# Designing a nanobody against a SiaC family protein

The target was a SiaC family regulatory phosphoprotein domain-containing protein from Pseudomonadota.

Target sequence, possibly one domain of the protein: MDNLYIAATTTSPEIDFQFDQNVLTFRGESYPENAAAFYAPVIEQLRAYLASCRDVVITVEVTLTYFNSSSTKMLFSVFDALDQAASAGNQVLVRWFRDAEDETILEFGEELQADFTAIQFTDCPVAT

Starting nanobody, numbered sequentially along the chain: QVQLQESGGGLVQAGGSLRLSCAASAAINGNYWVGWYRQAPGKERAAAAAATPSGVTRAADSVKGRFTISRDNAKNTVYLQMNSLKPEDTAVYYCAAGNVLSINYQYWGQGTQVTVSS

Predicted starting complex, target first:
Amino acid sequence: MDNLYIAATTTSPEIDFQFDQNVLTFRGESYPENAAAFYAPVIEQLRAYLASCRDVVITVEVTLTYFNSSSTKMLFSVFDALDQAASAGNQVLVRWFRDAEDETILEFGEELQADFTAIQFTDCPVAT
Amino acid sequence: QVQLQESGGGLVQAGGSLRLSCAASAAINGNYWVGWYRQAPGKERAAAAAATPSGVTRAADSVKGRFTISRDNAKNTVYLQMNSLKPEDTAVYYCAAGNVLSINYQYWGQGTQVTVSS
């Protein structure tokens, strides 16, 4: 299947899914006017990719410096799909990059880790 | 401030190889994305390869399998190994670095010319 790239805007993140290399990246800020409309094709492509994965190591890098509540709902759907793939025998490595002093993003990452126990979640604080 | 300086460009025949180096004036490992960009005559500057602080690398589709980005943290140097070069790879190649939390690369080199002849 073809790789997925969506350029960042002022309200939506860069999506860079290199399916042929098993590297998935989210980068930027996320507060689109319609989070479901932005994320629906992303989640659809992600689910199709994950359904084709067997005994694969998948690297996910998330560098979201801000996201609103509607985006958090969509991110839960993303991580649920990743967690299901991990439970199905893939190794899913999530690296959660954040400002070292941003406790809000830290706490959301902790919620994801608590809910999605099959993924290998690493908090990656960055000094700025 | 971080200053970046590219080297290793030049004239090479199609099918050949070339290794570009990018020296950084300060440590750029840890919290920085690094990348190589190129600009062909009359075109916009485009990404060729990038690496995350954790060492995950990416390459543009047009160079995938032929170009490899790497870094030597002890030397504060980023490399681009270019194999199986084609005339369409002719461009000015720029090294870039930016904090992983920033959307934009903050530091850019001045560029090095790569010319691939048939």

Every structure and effect described here was predicted, and none came from a binding measurement.

## Positions in CDR2 and CDR3

The first variant carried S54T in the binder's CDR2. The starting design served as the parent sequence, and because it could not be placed reliably on the target, S54 had no known partners. Predicted binding was essentially unchanged. Threonine kept the hydroxyl and added a methyl group, but the placement stayed uncertain and the edit was dropped.

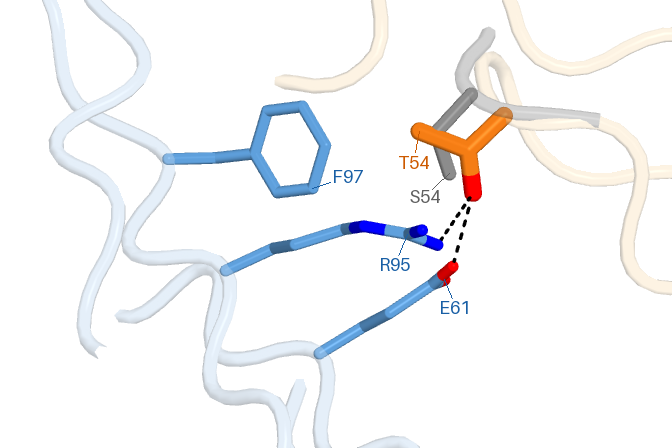
S54T is shown near target E61, R95 and F97, with the old side chain in gray, the new one in orange and target residues in blue. Each close-up shows one of several predicted models, with close polar atoms joined by dashes; the text counts only contacts that most of the models share.

N99D replaced an amide in the binder's CDR3, also without established contacts, with an acid of similar shape. The predicted effect was negative. A new charge may have been unwelcome, but with neither complex dependably modelled, no interaction could be blamed.

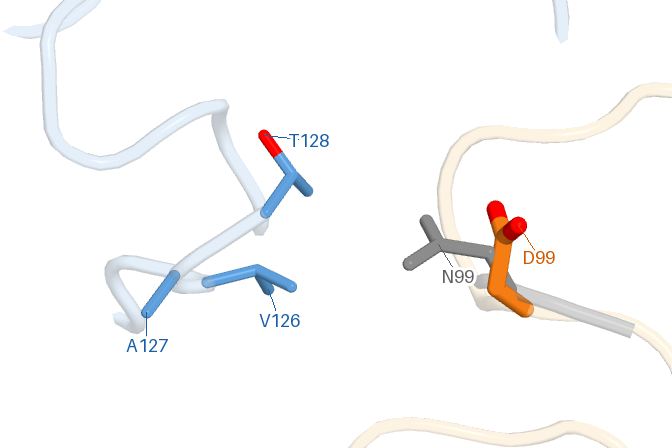
Binder edit N99D is shown with target V126, A127 and T128.

R58P changed a CDR2 arginine whose partners were likewise unresolved. This variant was less likely to bind, by the model, and its position on the target remained unclear. Proline removes a positive charge and restricts the backbone, and either change could have mattered.

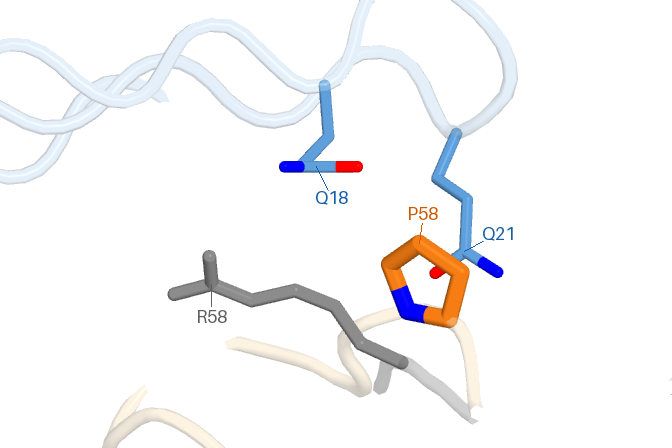
R58P is shown near target Q18 and Q21, with the old binder laid onto the new pose.

R58Y put an aromatic ring in place of the same arginine. It was inferior to the parent sequence by the score, again without a trustworthy binding geometry. Since both replacements removed the long, positive side chain, that loss was a plausible common cause. R58 stayed.

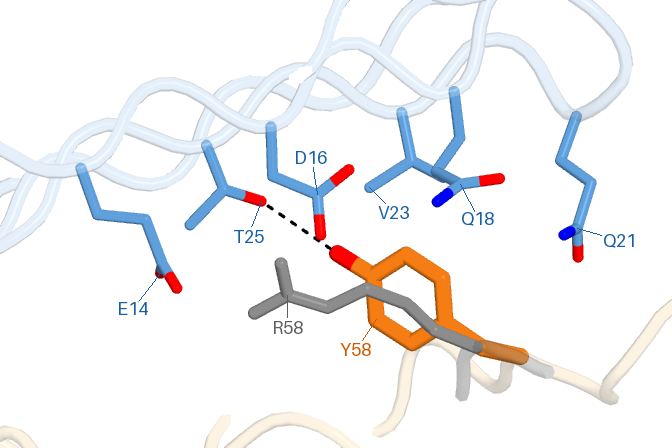
R58Y is shown with target E14, D16, Q18, Q21, V23 and T25.

L101S exchanged a CDR3 leucine, with no contacts yet assigned, for a small polar residue. The edit was predicted to diminish binding. No reliable complex emerged, so a need for hydrophobic surface here was only a tentative inference.

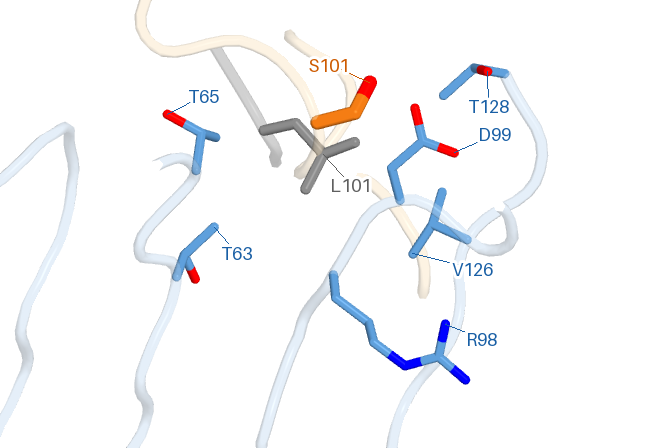
L101S is shown with target T63, T65, R98, D99, V126 and T128.

## The CDR2 loop

V56Y enlarged a binder valine whose surroundings at the interface were still undefined. By the model, the variant was about as likely to bind as the parent sequence. The ring did not settle the nanobody on the target, and it was not kept.

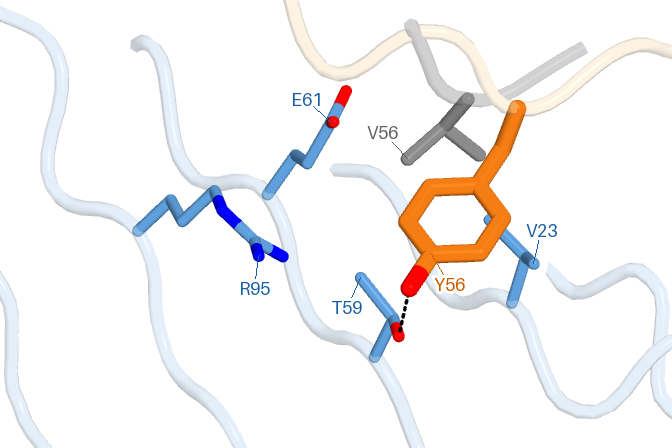
V56Y is shown with target V23, T59, E61 and R95.

T52S removed one methyl group from a binder threonine that had no identifiable partner. The predicted effect was positive. For the first time the complex was modelled with confidence, and S52 formed a hydrogen bond to E61 on a target strand. Both residues carry a hydroxyl, so the likely difference was that unbranched serine could approach the carboxylate more easily. This variant became the parent sequence.

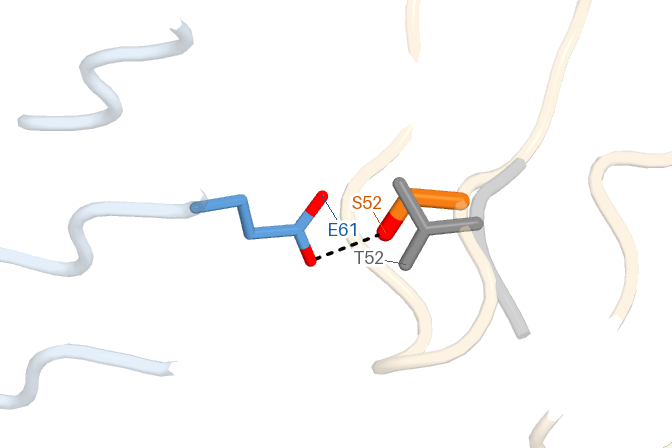
T52S is shown with target E61.

S54D altered a binder serine that now hydrogen-bonded to target E61 and lay against target R95. The edit was predicted to diminish binding sharply, and the nanobody lost its well-defined placement. Although aspartate might have paired with R95, it probably brought a negative charge too close to E61 while removing a hydrogen-bond donor.

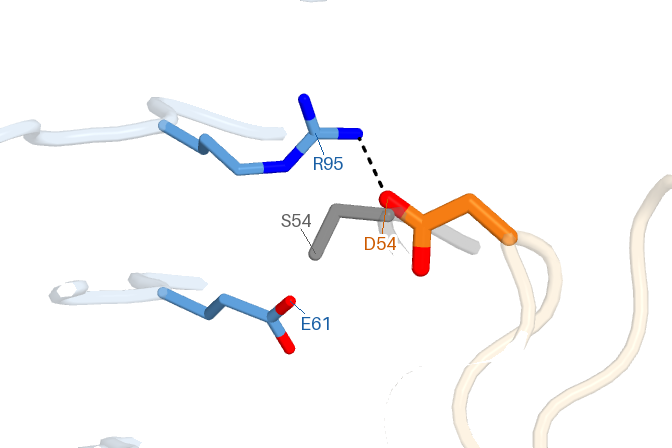
S54D is shown with target E61 and R95.

V56G deleted the binder side chain that rested on target V23. The variant was superior by the score and became the parent sequence. G56 only grazed target Q21 and V23, but its neighbors gained interactions. Binder S54 settled against E61 and traded its nonpolar contact with R95 for a hydrogen bond, while the backbone of binder T57 bonded to Q21. In CDR3, V100 lost contact with target V126 and L101 with target T65. Since tyrosine at 56 had made no difference earlier, the benefit may have come from glycine's backbone freedom, which could let the loop seat its polar groups.

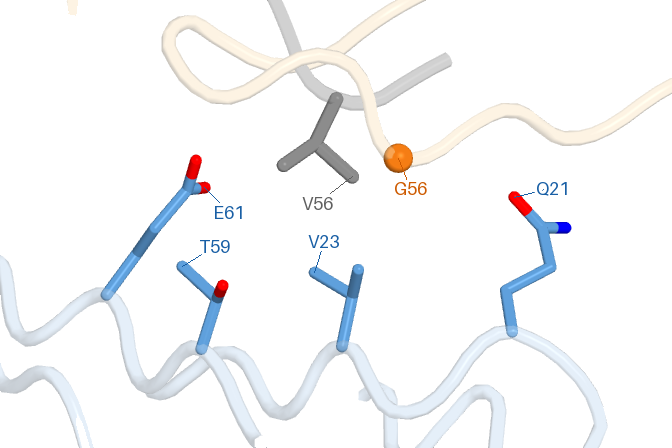
V56G is shown with target Q21, V23, T59 and E61.

T57S trimmed a binder residue that hydrogen-bonded to target Q21 through both backbone and side chain. The predicted effect was neutral. Serine preserved both bonds, suggesting that the methyl group mattered little. New contacts of binder W33 with target T25 and binder I103 with target R27 brought no net advantage, and T57 was retained.

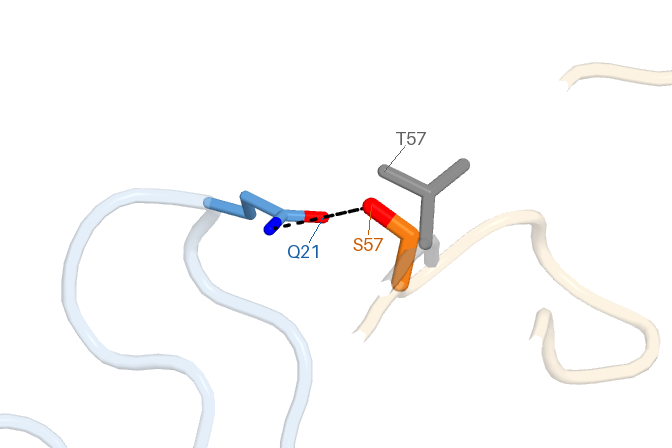
T57S is shown with target Q21.

S54R replaced the binder serine that by now lay against target E61, bonded to it through backbone and side chain, and also bonded to target R95. The variant was far less likely to bind, by the model, and could not be positioned with confidence. Arginine might seem a natural partner for E61, but it was probably too large and too near the positive R95. Both charges had now fared badly here, whereas threonine had been neutral in the poorly placed starting design. The site appeared to suit a small, uncharged hydroxyl residue.

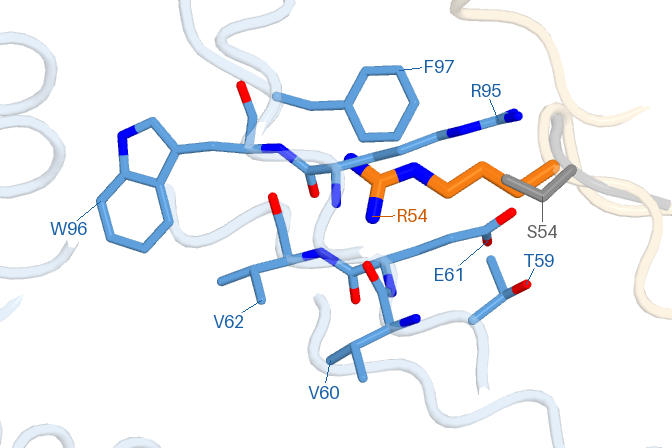
S54R is shown with target T59, V60, E61, V62, R95, W96 and F97, with the variant laid onto the earlier design's pose.

## The CDR1 and CDR3 face

W33M changed a CDR1 tryptophan that leaned on target R27. The edit was predicted to boost binding and was carried forward. M33 kept the R27 contact, binder I103 gained one with the same arginine, and binder L101 regained target T65, although binder R58 lost a salt bridge to target E14. A slimmer, flexible side chain may have let CDR3 fit more closely while still covering the aliphatic part of R27.

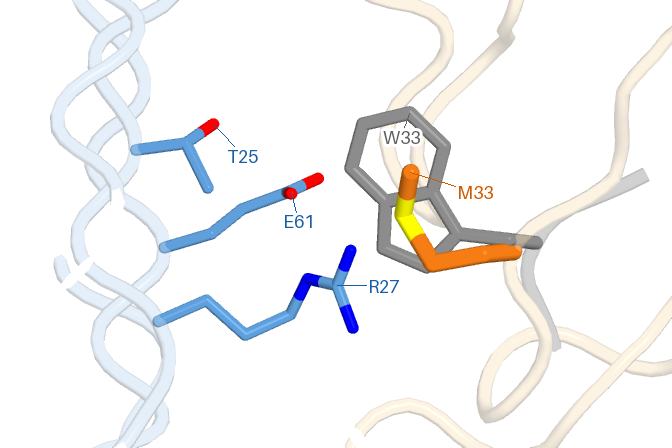
W33M is shown with target T25, R27 and E61.

L101F put a ring in place of the binder leucine nestled among target T65, R98, D99 and V126. The predicted effect was strongly negative. No dependable arrangement of the complex remained, perhaps because the rigid ring could not fit among those neighbors. Together with the earlier serine variant, this suggested that the site called for a hydrophobic residue of about leucine's size and shape.

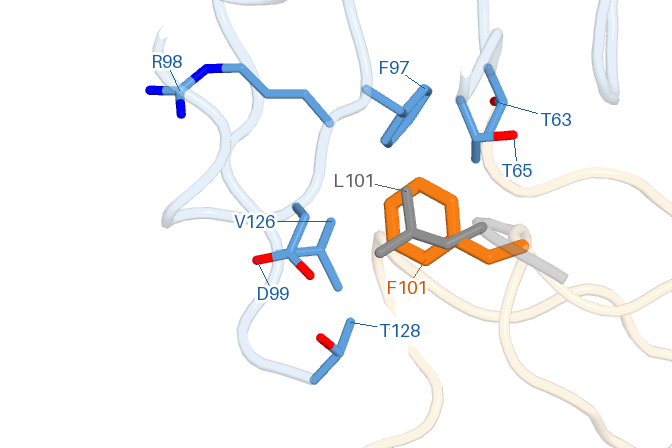
L101F is shown with target T63, T65, F97, R98, D99, V126 and T128.

I103Q introduced an amide where the binder's isoleucine contacted target A8 and R27. The variant was inferior by the score. Glutamine no longer reached A8 and only brushed R27, and binder M33 lost its own contact with R27. The isoleucine probably supported a small nonpolar cluster around the arginine's carbon chain, so a charged target residue did not necessarily call for a polar partner.

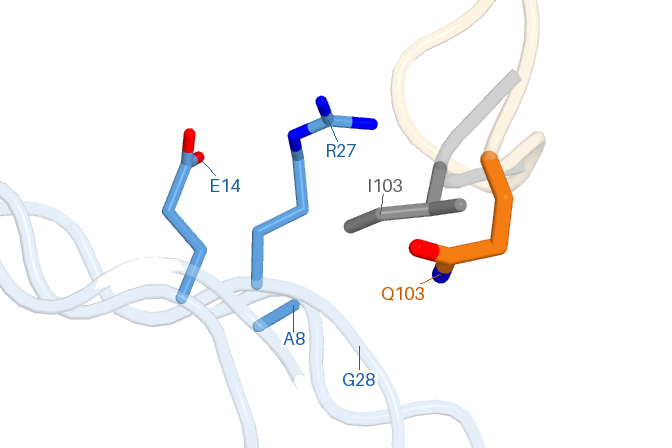
I103Q is shown with target A8, E14, R27 and G28.

## Serines of CDR2 and CDR3

S52L replaced the binder hydroxyl that bonded to target E61 with a hydrophobic branch. Binding was predicted to diminish greatly. L52 lay against target T25 instead, and the E61 bond disappeared. So did the bond from binder S54 to R95 and the contacts of binder R58 with Y5 and L101 with T65. A restored salt bridge from R58 to target E14 and a backbone bond from binder V100 to target R27 did not compensate. As threonine had also done less well than serine, position 52 seemed to need both a hydroxyl and very little bulk.

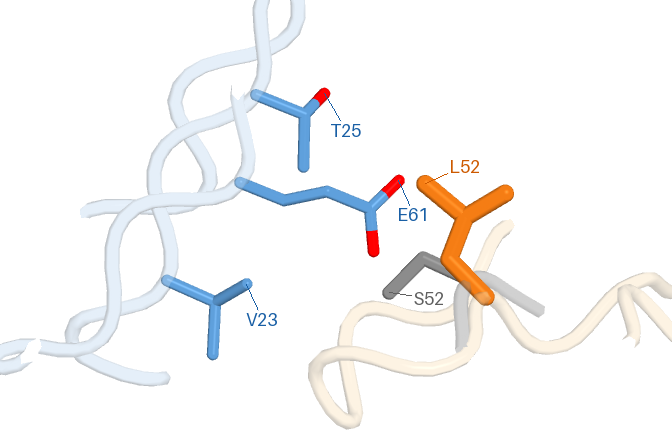
S52L is shown with target V23, T25 and E61.

S102F placed a large aromatic group on a CDR3 residue that hydrogen-bonded to target R27 through its backbone. This variant was more likely to bind, by the model, and the edit was kept. F102 preserved the backbone bond, but its ring made no contact with the target, and binder N99 lost its contact with target V126. The contacts did not explain the gain, though an effect on loop shape was possible.

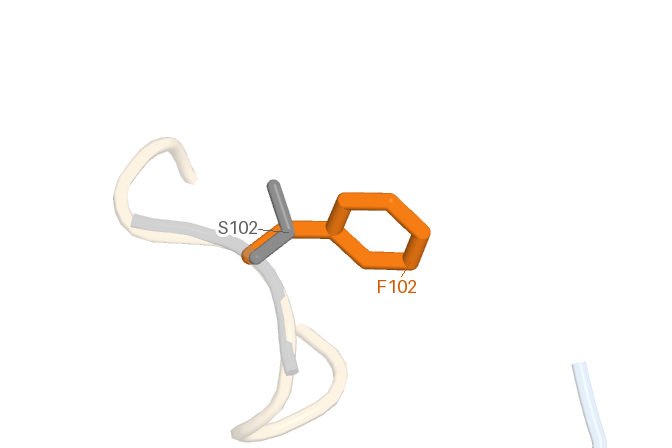
S102F is shown with no target residue close enough to be drawn.

## The whole interface

The best design combined W33M+T52S+V56G+S102F. It was far superior to the starting design by the score, and its interface was predicted with confidence.

Final sequence: QVQLQESGGGLVQAGGSLRLSCAASAAINGNYMVGWYRQAPGKERAAAAAASPSGGTRAADSVKGRFTISRDNAKNTVYLQMNSLKPEDTAVYYCAAGNVLFINYQYWGQGTQVTVSS

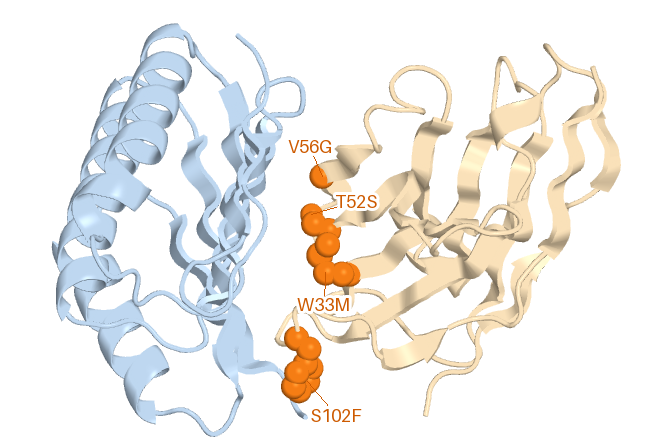
The final complex is shown with the target in pale blue, the binder in pale orange and the side chains that differ from the start as orange spheres.

On the CDR2 side, the predictions favored small hydroxyl residues facing target E61 and R95, with serine at binder positions 52 and 54. They favored glycine at 56 and accepted threonine or serine at 57 for bonding to target Q21. Arginine was preferred at 58, where it finally contacted target Y5 and formed a salt bridge with target D16.

On the CDR1 and CDR3 side, they favored moderately sized hydrophobic residues: M33 and I103 around target R27, and L101 among target T65, R98, D99 and V126. Binder N99, which bonded to the backbone of target A127, was preferred to aspartate, and phenylalanine was favored at 102 for reasons left unclear. Binder V100 contacted target R27, T63 and F97, with P53 also on F97 and N31 on V126, but these three binder positions were never varied.

The edits to avoid, according to the predictions, were above all added bulk at 52, either charge at 54 and phenylalanine at 101. Polar replacements at 101 or 103 and the removal of R58 were also disfavored.